# Side-chain changes in a minibinder against a HicA family toxin

The target is a bacterial HicA family toxin of a type II toxin-antitoxin system.

Target sequence: MVALPACNGRAVIRALERPGFTVIRVAGSHHVMRHGAPPQRTVTVPMHNWHELKRATLASILRQADISVEAFFDLL

Starting binder sequence: MRSVRAEIEAKDGSTLIITADEENAHFDSEALATMRADATIIDADGNEITLEGAQVDIYYDEDDDEWYVLIFAANGRDYEYIAGKIEIEIIEN

Modelled complex:
């Protein structure tokens, strides 16, 4: 089982843009990202400048994005 | 089988009633919740809509010191609220 990486919200946003997520809105410090390819997926990413995301938060984002930890590593 | 019911008073005067089977609700220890849920939105004027099968994200924003409730409807409409009061209940069947 591959451990989740240490990364911040900006890194997550950049990584998710590669497979086609785009930021569609900002709600507070959170960026709402959407991938329009069926099935449509929407994820909410905390963006606190350079603060590292907690592991549970990152896990939740990847689950919402339907992206495996392995695939996420390839996108960093 | 348990269900999650959240009743949320939004700061714009809307009332949000969110209902999901527990298996479709994912909570983490950082108060970030995401769920596949039915959402009923009652605005300040009393107009009511029900959104079946929506994605509902509830999170605390530390920078704003506010609770956000985002609802992404199955038909593609998005709703954003800042919560004033949140009540969550686990319902046993």
């Amino acid at each position: 089982m591959v451990a989740l990486p240490a990364c911040n919200g900006r890194a997550v946003i950049r990584a998710l843009e590669r497979p086609g997520f785009t930021v569609i809105r900002v709600a507070g410090s959170h960026h709402v990202m959407r991938h329009g390819a069926p099935p449509q997926r929407t994820v909410t990413v905390p963006m606190h400048n350079w603060h590292e995301l907690k592991r549970a938060t990152l896990a939740s984002i990847l689950r919402q994005a339907d992206i495996s930890v392995e695939a996420f590593f390839d996108l960093l | 089988m348990r269900s999650v019911r959240a009743e949320i008073e939004a700061k714009d005067g809307s009332t949000l009633i969110i209902t999901a089977d527990e298996e479709n609700a994912h909570f983490d220890s950082e108060a970030l919740a995401t769920m596949r849920a039915d959402a009923t939105i009652i605005d300040a004027d009393g107009n009511e809509i029900t959104l079946e099968g929506a994605q509902v994200d509830i999170y605390y924003d530390e920078d704003d010191d506010e609770w956000y409730v985002l609802i992404f409807a199955a038909n593609g409409r998005d709703y954003e609220y800042i919560a004033g009061k949140i009540e969550i209940e686990i319902i046993e069947n």

Every structure and binding outcome described here is a computed prediction, and none comes from measurement.

## 1. His26Trp

As far as binding the target goes, His26Trp is predicted to be neutral. In this binder loop, tryptophan rests against target Arg63 just as histidine does, so the larger ring finds no new partner. Elsewhere, binder Glu30 loses its salt bridge to target Lys54. The starting design is retained.

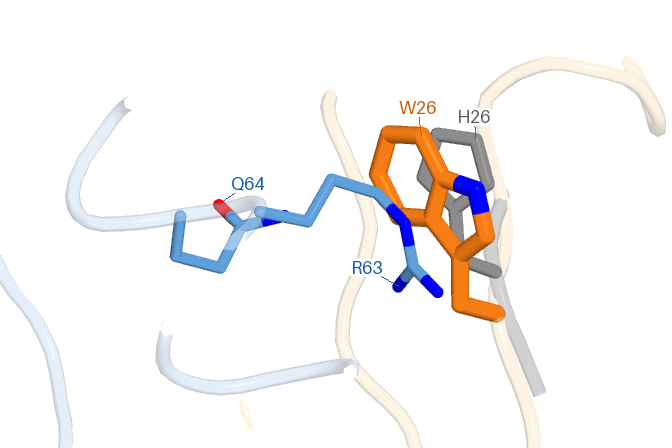
His26Trp near target Arg63 and Gln64, with the old side chain in gray, the new one in orange and target residues in blue. The close-ups each come from a single predicted structure, whose polar contacts are dashed; the description keeps to bonds found in a majority of the models.

## 2. Tyr68Phe and Phe72Leu

Judged against the best design so far, the variant with Tyr68Phe and Phe72Leu has a far looser predicted hold on the target. On the binder's fifth strand, Tyr68 originally lies against target Ala27 and Gly28, and Phe72 covers target Val32 and Thr42. The variant cannot be placed reliably, so its contacts are unknown. The loss of the hydroxyl at 68, of the aromatic ring at 72, or of both may be responsible. Neither change is kept.

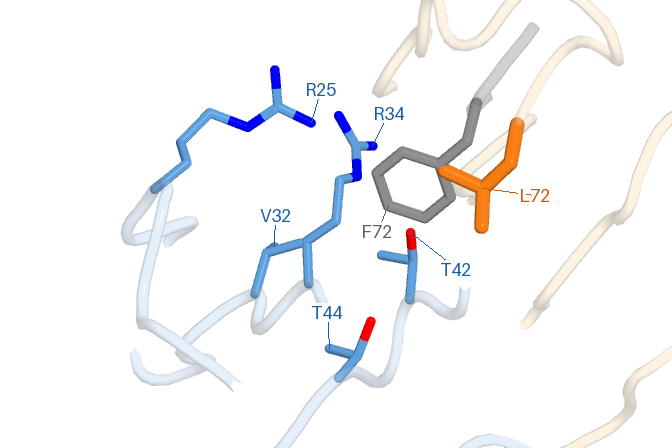
Phe72Leu with target Arg25, Val32, Arg34, Thr42 and Thr44.

## 3. Glu80Gln

Here Glu80Gln keeps predicted binding steady. Glu80, on the binder's sixth strand, forms a salt bridge with target Arg25 and touches target Ala27. Glutamine has only a hydrogen bond to that arginine, and the bridge from binder Glu30 to target Lys54 also disappears. A neutral polar partner seems sufficient for the arginine, but it brings no advantage, and Glu80 stays.

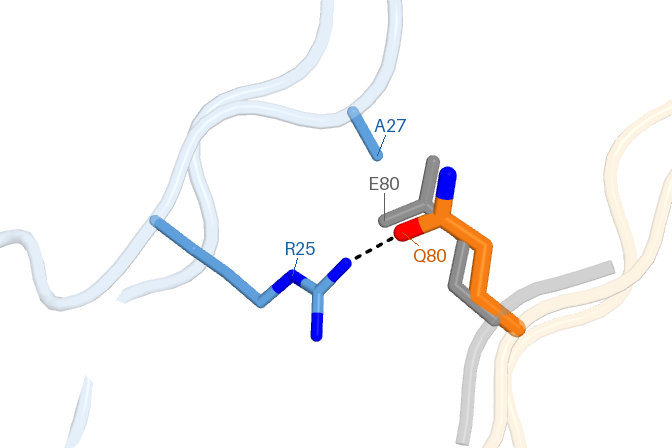
Glu80Gln with target Arg25 and Ala27.

## 4. Glu30Asp

For modelled binding, Glu30Asp is neutral. The binder's loop glutamate lies along target Lys54 and pairs with its charge, whereas aspartate, a methylene shorter, makes no lasting contact with the target. The salt bridge therefore appears dispensable in this design. The change is not adopted.

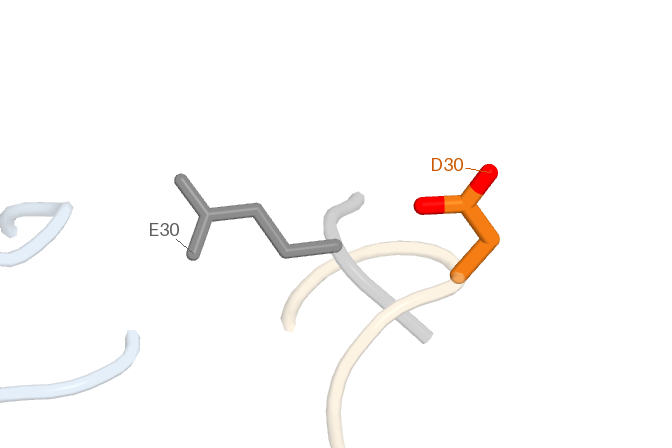
Glu30Asp, with the old binder laid onto the new pose and no target residue close enough to be drawn.

## 5. Asp57His

The Asp57His variant's predicted hold is neither firmer nor looser than that of the best design so far. On the binder's fourth strand, histidine preserves the aspartate's hydrogen bond to target Thr44 and adds packing against target Val43, Thr44 and Gln64. However, binder Gln55 loses its hydrogen bond to the backbone of target Thr42, and binder Tyr59 comes away from target Thr44. The gains and losses may cancel. Asp57 remains.

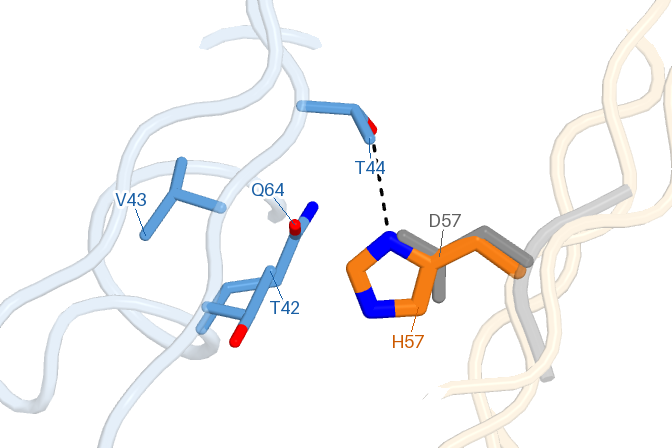
Asp57His with target Thr42, Val43, Thr44 and Gln64.

## 6. Glu30Gln

Glu30Gln leaves computed binding about level. Without its charge, this binder loop residue no longer forms a salt bridge with target Lys54, but it still lies against the lysine and now touches and hydrogen-bonds to target Thr57. As with aspartate, losing the bridge appears to cost little. Glu30 is retained.

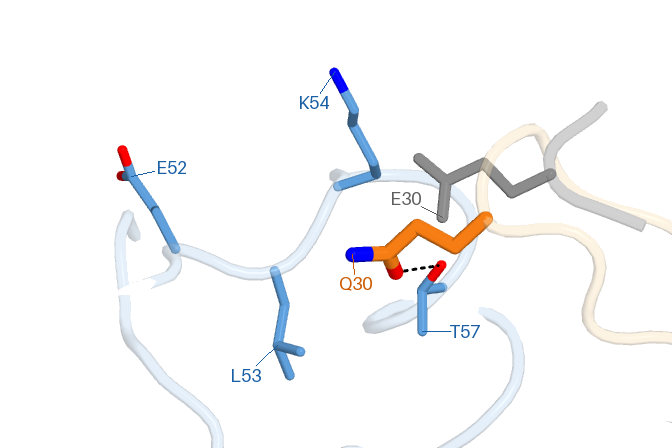
Glu30Gln with target Glu52, Leu53, Lys54 and Thr57.

## 7. Tyr59Leu and Asp78Ser

Where predicted binding is concerned, Tyr59Leu with Asp78Ser is detrimental. Tyr59, on the binder's fourth strand, hydrogen-bonds to the backbone of target Ala27 and sits against target His30 and Thr44. Asp78, on its sixth strand, forms a salt bridge with target Arg34. Leucine lacks the ring and hydroxyl, and serine lacks the charge. Either loss could matter, but the modelled complex is too uncertain to show new contacts. Both changes are dropped.

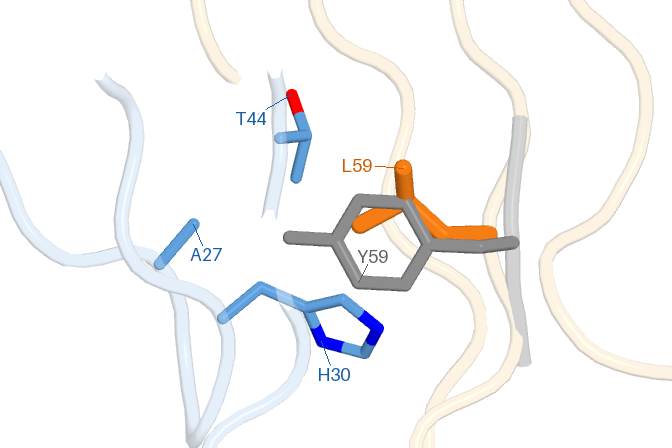
Tyr59Leu with target Ala27, His30 and Thr44.

## 8. Gln55Ser and Tyr59Gln

Compared with the best design so far, the variant carrying Gln55Ser and Tyr59Gln is expected to hold the target much more loosely. Both positions lie on the binder's fourth strand, and no dependable bound arrangement emerges. Serine may be too short to reproduce the hydrogen bond from Gln55 to the backbone of target Thr42, while glutamine at 59 offers target His30 no aromatic face. The effects cannot be separated, and neither change is carried forward.

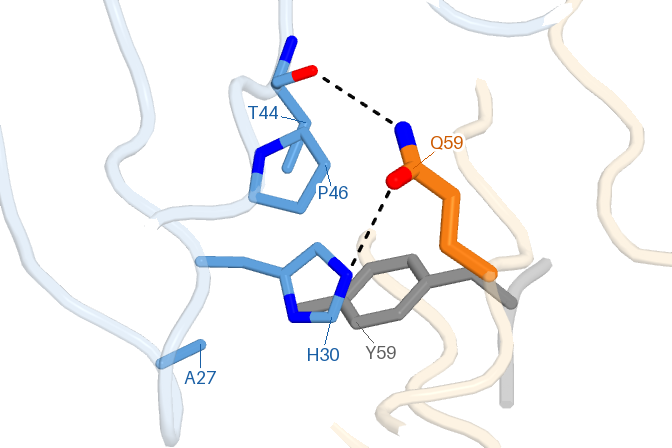
Tyr59Gln with target Ala27, His30, Thr44 and Pro46.

## 9. Leu70Phe and Tyr79Glu

Together, Leu70Phe and Tyr79Glu keep predicted binding steady. On the binder's fifth strand, Leu70 touches target Ala27, and phenylalanine extends this contact to target Arg25 and Val32. On the sixth, Tyr79 only grazes target Arg25, and glutamate has no stable partner.

Binder Asp61 gains packing and a hydrogen bond with target His30, and binder Asp64 bonds to the backbone of target Gly28. In exchange, binder Tyr59 loses its bond to target Ala27, and binder Tyr68 leaves target Gly28. The interface seems rearranged without net gain, and the pair is not kept.

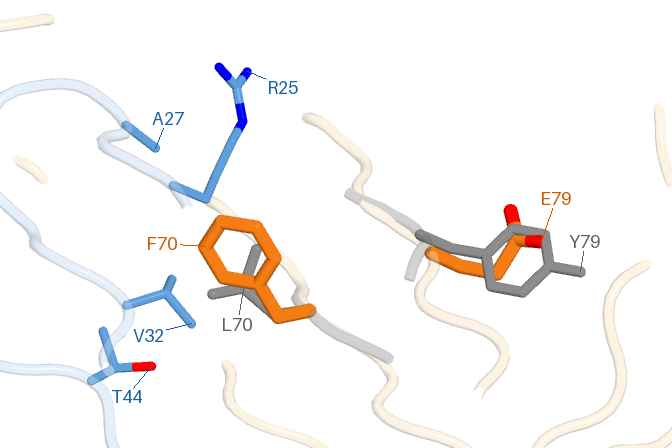
Leu70Phe and Tyr79Glu with target Arg25, Ala27, Val32 and Thr44.

## 10. Thr34His and Phe72His

In terms of computed binding, Thr34His with Phe72His is detrimental. Thr34, on the binder's third strand, originally meets target Gln64, and binder Phe72 covers target Val32 and Thr42. The variant's position on the target is uncertain. A polar imidazole may suit the valine less well than a phenyl ring does, although here, as with Phe72Leu, the accompanying change could be the cause. The starting design stands.

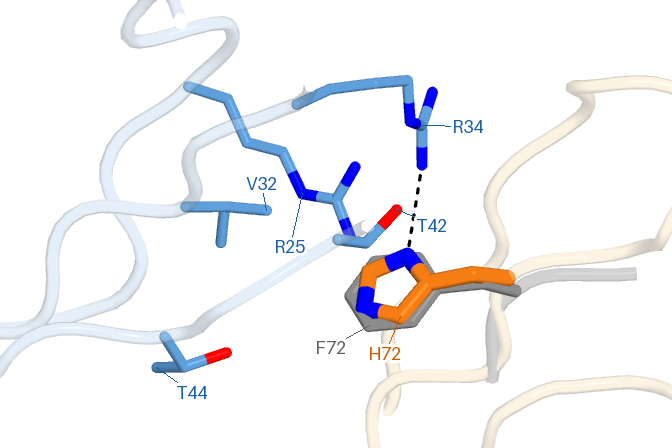
Phe72His with target Arg25, Val32, Arg34, Thr42 and Thr44.

## 11. Thr34Val

Judged against the best design so far, the Thr34Val variant's predicted hold is firmer. Valine replaces threonine's hydroxyl with a methyl group and gives up steady contact with target Gln64, which now hydrogen-bonds to binder Asp57. Binder Glu30 also stops packing against target Lys54. These contacts do not clearly explain the gain, though valine's preference for β-structure might stabilize the binder's third strand. Thr34Val is carried forward.

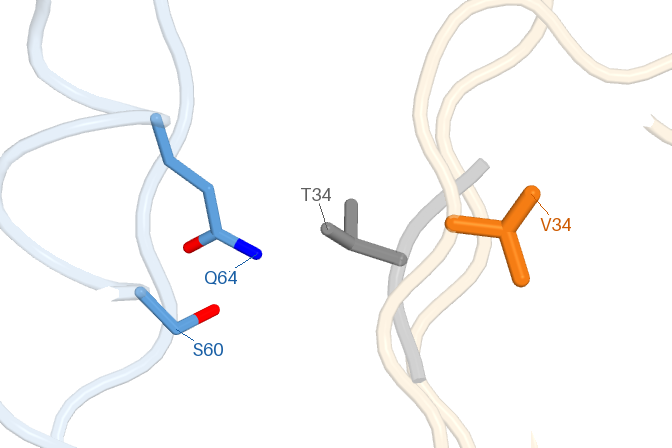
Thr34Val with target Ser60 and Gln64.

## 12. Tyr59Phe

Here Tyr59Phe raises predicted binding. Removing the hydroxyl ends the hydrogen bond to the backbone of target Ala27, but the ring stays against target His30 and now also meets target Thr44. Binder Asp61 gains packing and a hydrogen bond with that histidine, and binder Asp63 settles against target Ser29. Binder Tyr68 and Leu70 lose touch with target Gly28 and Ala27, respectively.

The ring thus seems more valuable than the hydroxyl, a reading consistent with the paired variants containing leucine or glutamine here. Tyr59Phe joins Thr34Val in the best design so far.

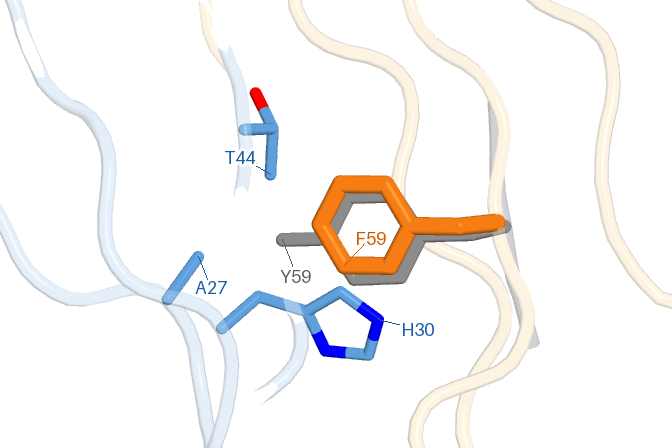
Tyr59Phe with target Ala27, His30 and Thr44.

## 13. Asp63Ile

As far as modelled binding goes, Asp63Ile is neutral. Isoleucine maintains this binder loop's contact with target Ser29 and also reaches target His48. The position apparently needs no negative charge, yet gains little from extra hydrophobic surface. The change is set aside.

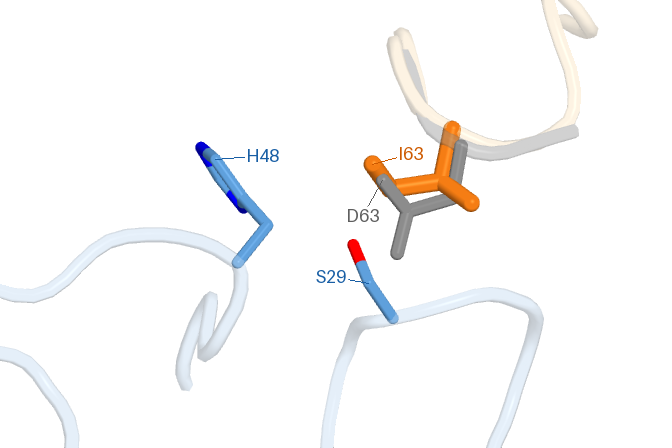
Asp63Ile with target Ser29 and His48.

## 14. Asp61Gln and Asp64Ile

With Asp61Gln and Asp64Ile, the predicted hold is looser than in the best design so far. Asp61, on the binder's fourth strand, touches target Gly28 and His30 and hydrogen-bonds to target Ser29 and His30. The longer, neutral glutamine keeps the glycine and serine as partners but loses the histidine. In the binder's adjoining loop, Asp64 merely brushes target Gly28, and isoleucine makes no persistent contact.

Binder Phe59 also leaves target Thr44, and binder His26 moves from target Arg63 to Ser60. Binder Asp28 replaces Glu30 in bridging to target Lys54, while binder Gln55 meets target Gln64. Losing the histidine contact is a plausible cause, though not an isolated one. Neither change is kept.

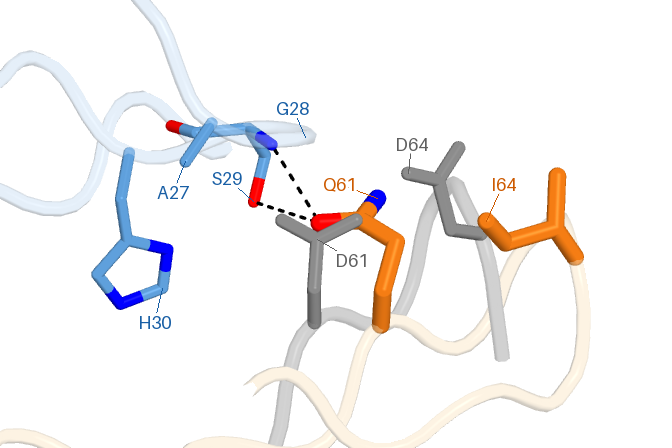
Asp61Gln and Asp64Ile with target Ala27, Gly28, Ser29 and His30.

## 15. Asp57Tyr and Asp61Thr

Asp57Tyr combined with Asp61Thr lowers predicted binding sharply. These aspartates hydrogen-bond the binder's fourth strand to the target, Asp57 to target Thr44 and Gln64, and Asp61 to target Ser29 and His30. Tyrosine may be too bulky for the first site, and threonine may fail to reproduce the carboxylate's bonds at the second, but there is no trustworthy complex in which to check either idea. Both aspartates stay.

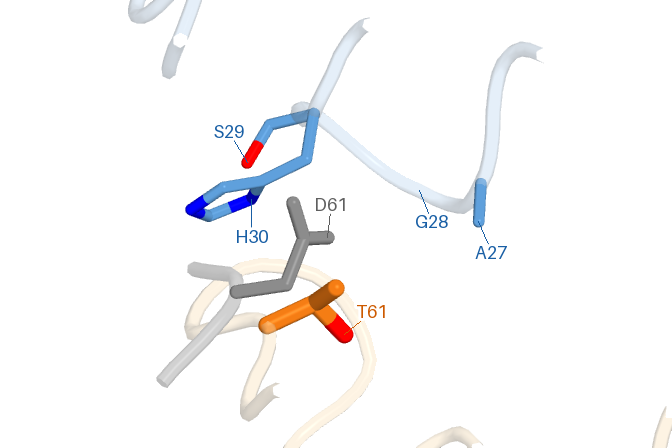
Asp61Thr with target Ala27, Gly28, Ser29 and His30.

## 16. Tyr68Ser

For expected binding, Tyr68Ser is detrimental. The tyrosine on the binder's fifth strand rests on target Ala27, whereas serine has no lasting target contact. Binder Asp61 also loses target His30, and binder Asp63 loses target Ser29, suggesting that the ring helps position its neighbours. New contacts from binder His26, Gln55 and Leu70 to target Ser60, Gln64 and Ala27, respectively, do not appear to compensate. Tyr68 is retained.

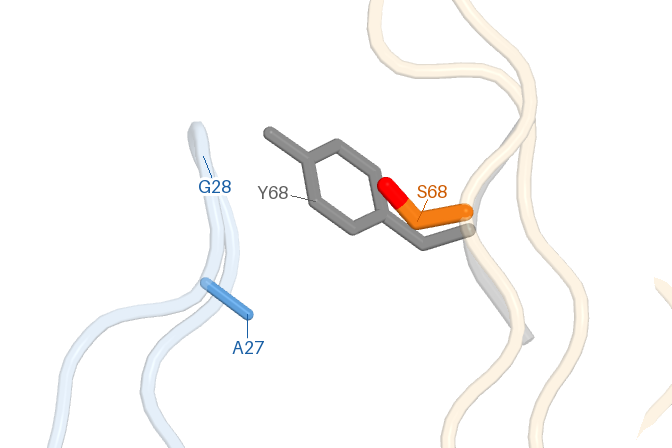
Tyr68Ser with target Ala27 and Gly28.

## 17. Glu30Leu and Asp57Asn

Relative to the best design so far, Glu30Leu with Asp57Asn gives a far looser computed hold. Leucine in the binder loop only skims target Lys54, where glutamate forms a salt bridge. Asparagine preserves the hydrogen bonds to target Thr44 and Gln64, and binder Tyr68 regains target Gly28.

The contacts do not explain so large a drop, since earlier single changes removed either charge with little effect. Losing both together may matter against a basic target surface, or leucine may suit the loop poorly. The pair is discarded.

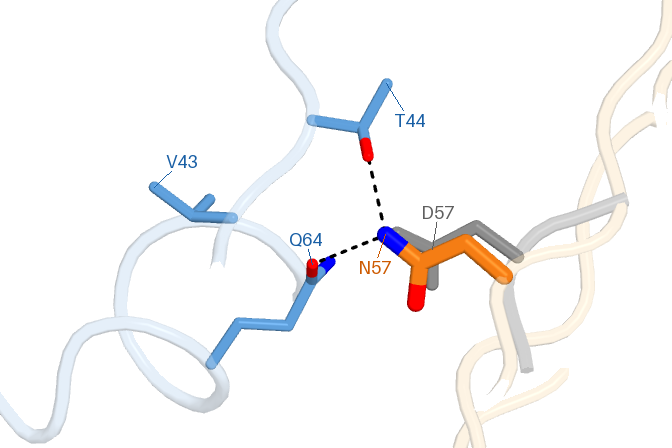
Asp57Asn with target Val43, Thr44 and Gln64.

## 18. Ala31Glu and Asp63Ser

Here Ala31Glu and Asp63Ser together raise predicted binding. Both lie in binder loops. Ala31 has no steady partner, but the longer glutamate lies against target Lys54 and Thr57 and hydrogen-bonds to the threonine. Ser63 exchanges the aspartate's packing against target Ser29 for a hydrogen bond to its backbone.

Binder Asp28 gains a salt bridge to target Arg63, and the binder's own Ser29 touches target Ala56 and bonds to target Thr57. Meanwhile, binder His26 loses a hydrogen bond to target Arg63, and binder Met35 and Asp57 lose their contacts with target Gln64. Closer engagement of the target's helical residues by the loop may explain the gain, but neither change can be credited alone. Both are kept.

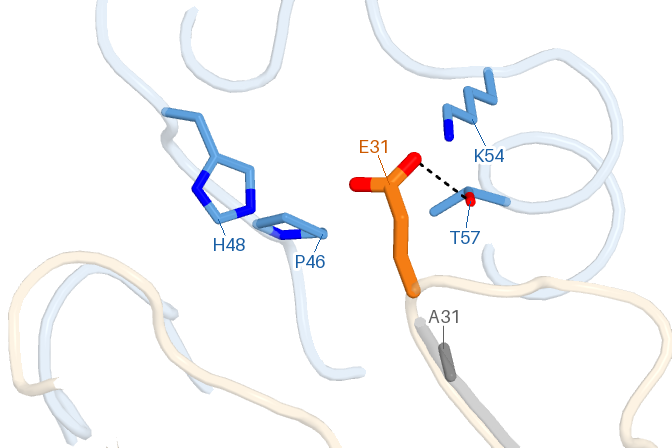
Ala31Glu with target Pro46, His48, Lys54 and Thr57.

## The resulting design

The best design overall carries Ala31Glu, Thr34Val, Tyr59Phe and Asp63Ser. It is predicted to bind far better than the starting design, and its interface is modelled with confidence.

Final binder sequence: MRSVRAEIEAKDGSTLIITADEENAHFDSEELAVMRADATIIDADGNEITLEGAQVDIFYDESDDEWYVLIFAANGRDYEYIAGKIEIEIIEN

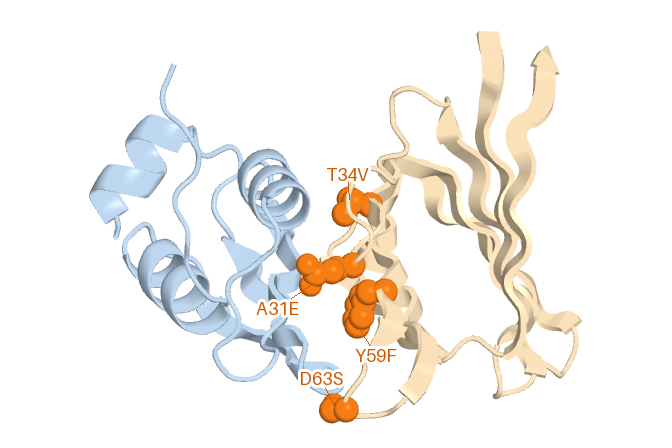
The whole final complex, with the target in pale blue, the binder in pale orange and the side chains that differ from the start as orange spheres.

## What the target wants from a binder

The predictions favor aromatic side chains on the binder's fourth and fifth strands. In the final design, Phe59 lies against target Ala27, His30 and Thr44, Tyr68 against target Ala27, and Phe72 against target Val32 and Thr42. Single changes support phenylalanine over tyrosine at 59 and tyrosine over serine at 68, while the case for Phe72 rests on paired changes.

Around these rings, the favored design is polar and often acidic. Binder Gln55 hydrogen-bonds to the backbone of target Thr42, binder Asp57 to target Thr44, and binder Asp61 to target Ser29 and His30. Binder Asp28, Glu30, Asp78 and Glu80 pair with target Arg63, Lys54, Arg34 and Arg25, respectively, although glutamine is tolerated at either 30 or 80. The predictions also favor valine at binder position 34, which in the final complex joins binder Arg36 in contacting target Gln64, and the combination of binder Glu31 and Ser63, which hydrogen-bond to target Thr57 and Ser29.

The predictions argue against replacing the aromatic residues with small or polar ones. With the caution that paired changes require, they also disfavor leucine at 59 or 72, replacing Asp61, and combining Glu30Leu with Asp57Asn. Extra bulk or hydrophobic surface at binder positions 26, 63 and 70 brings no predicted benefit in the variants tried, even where it adds contacts.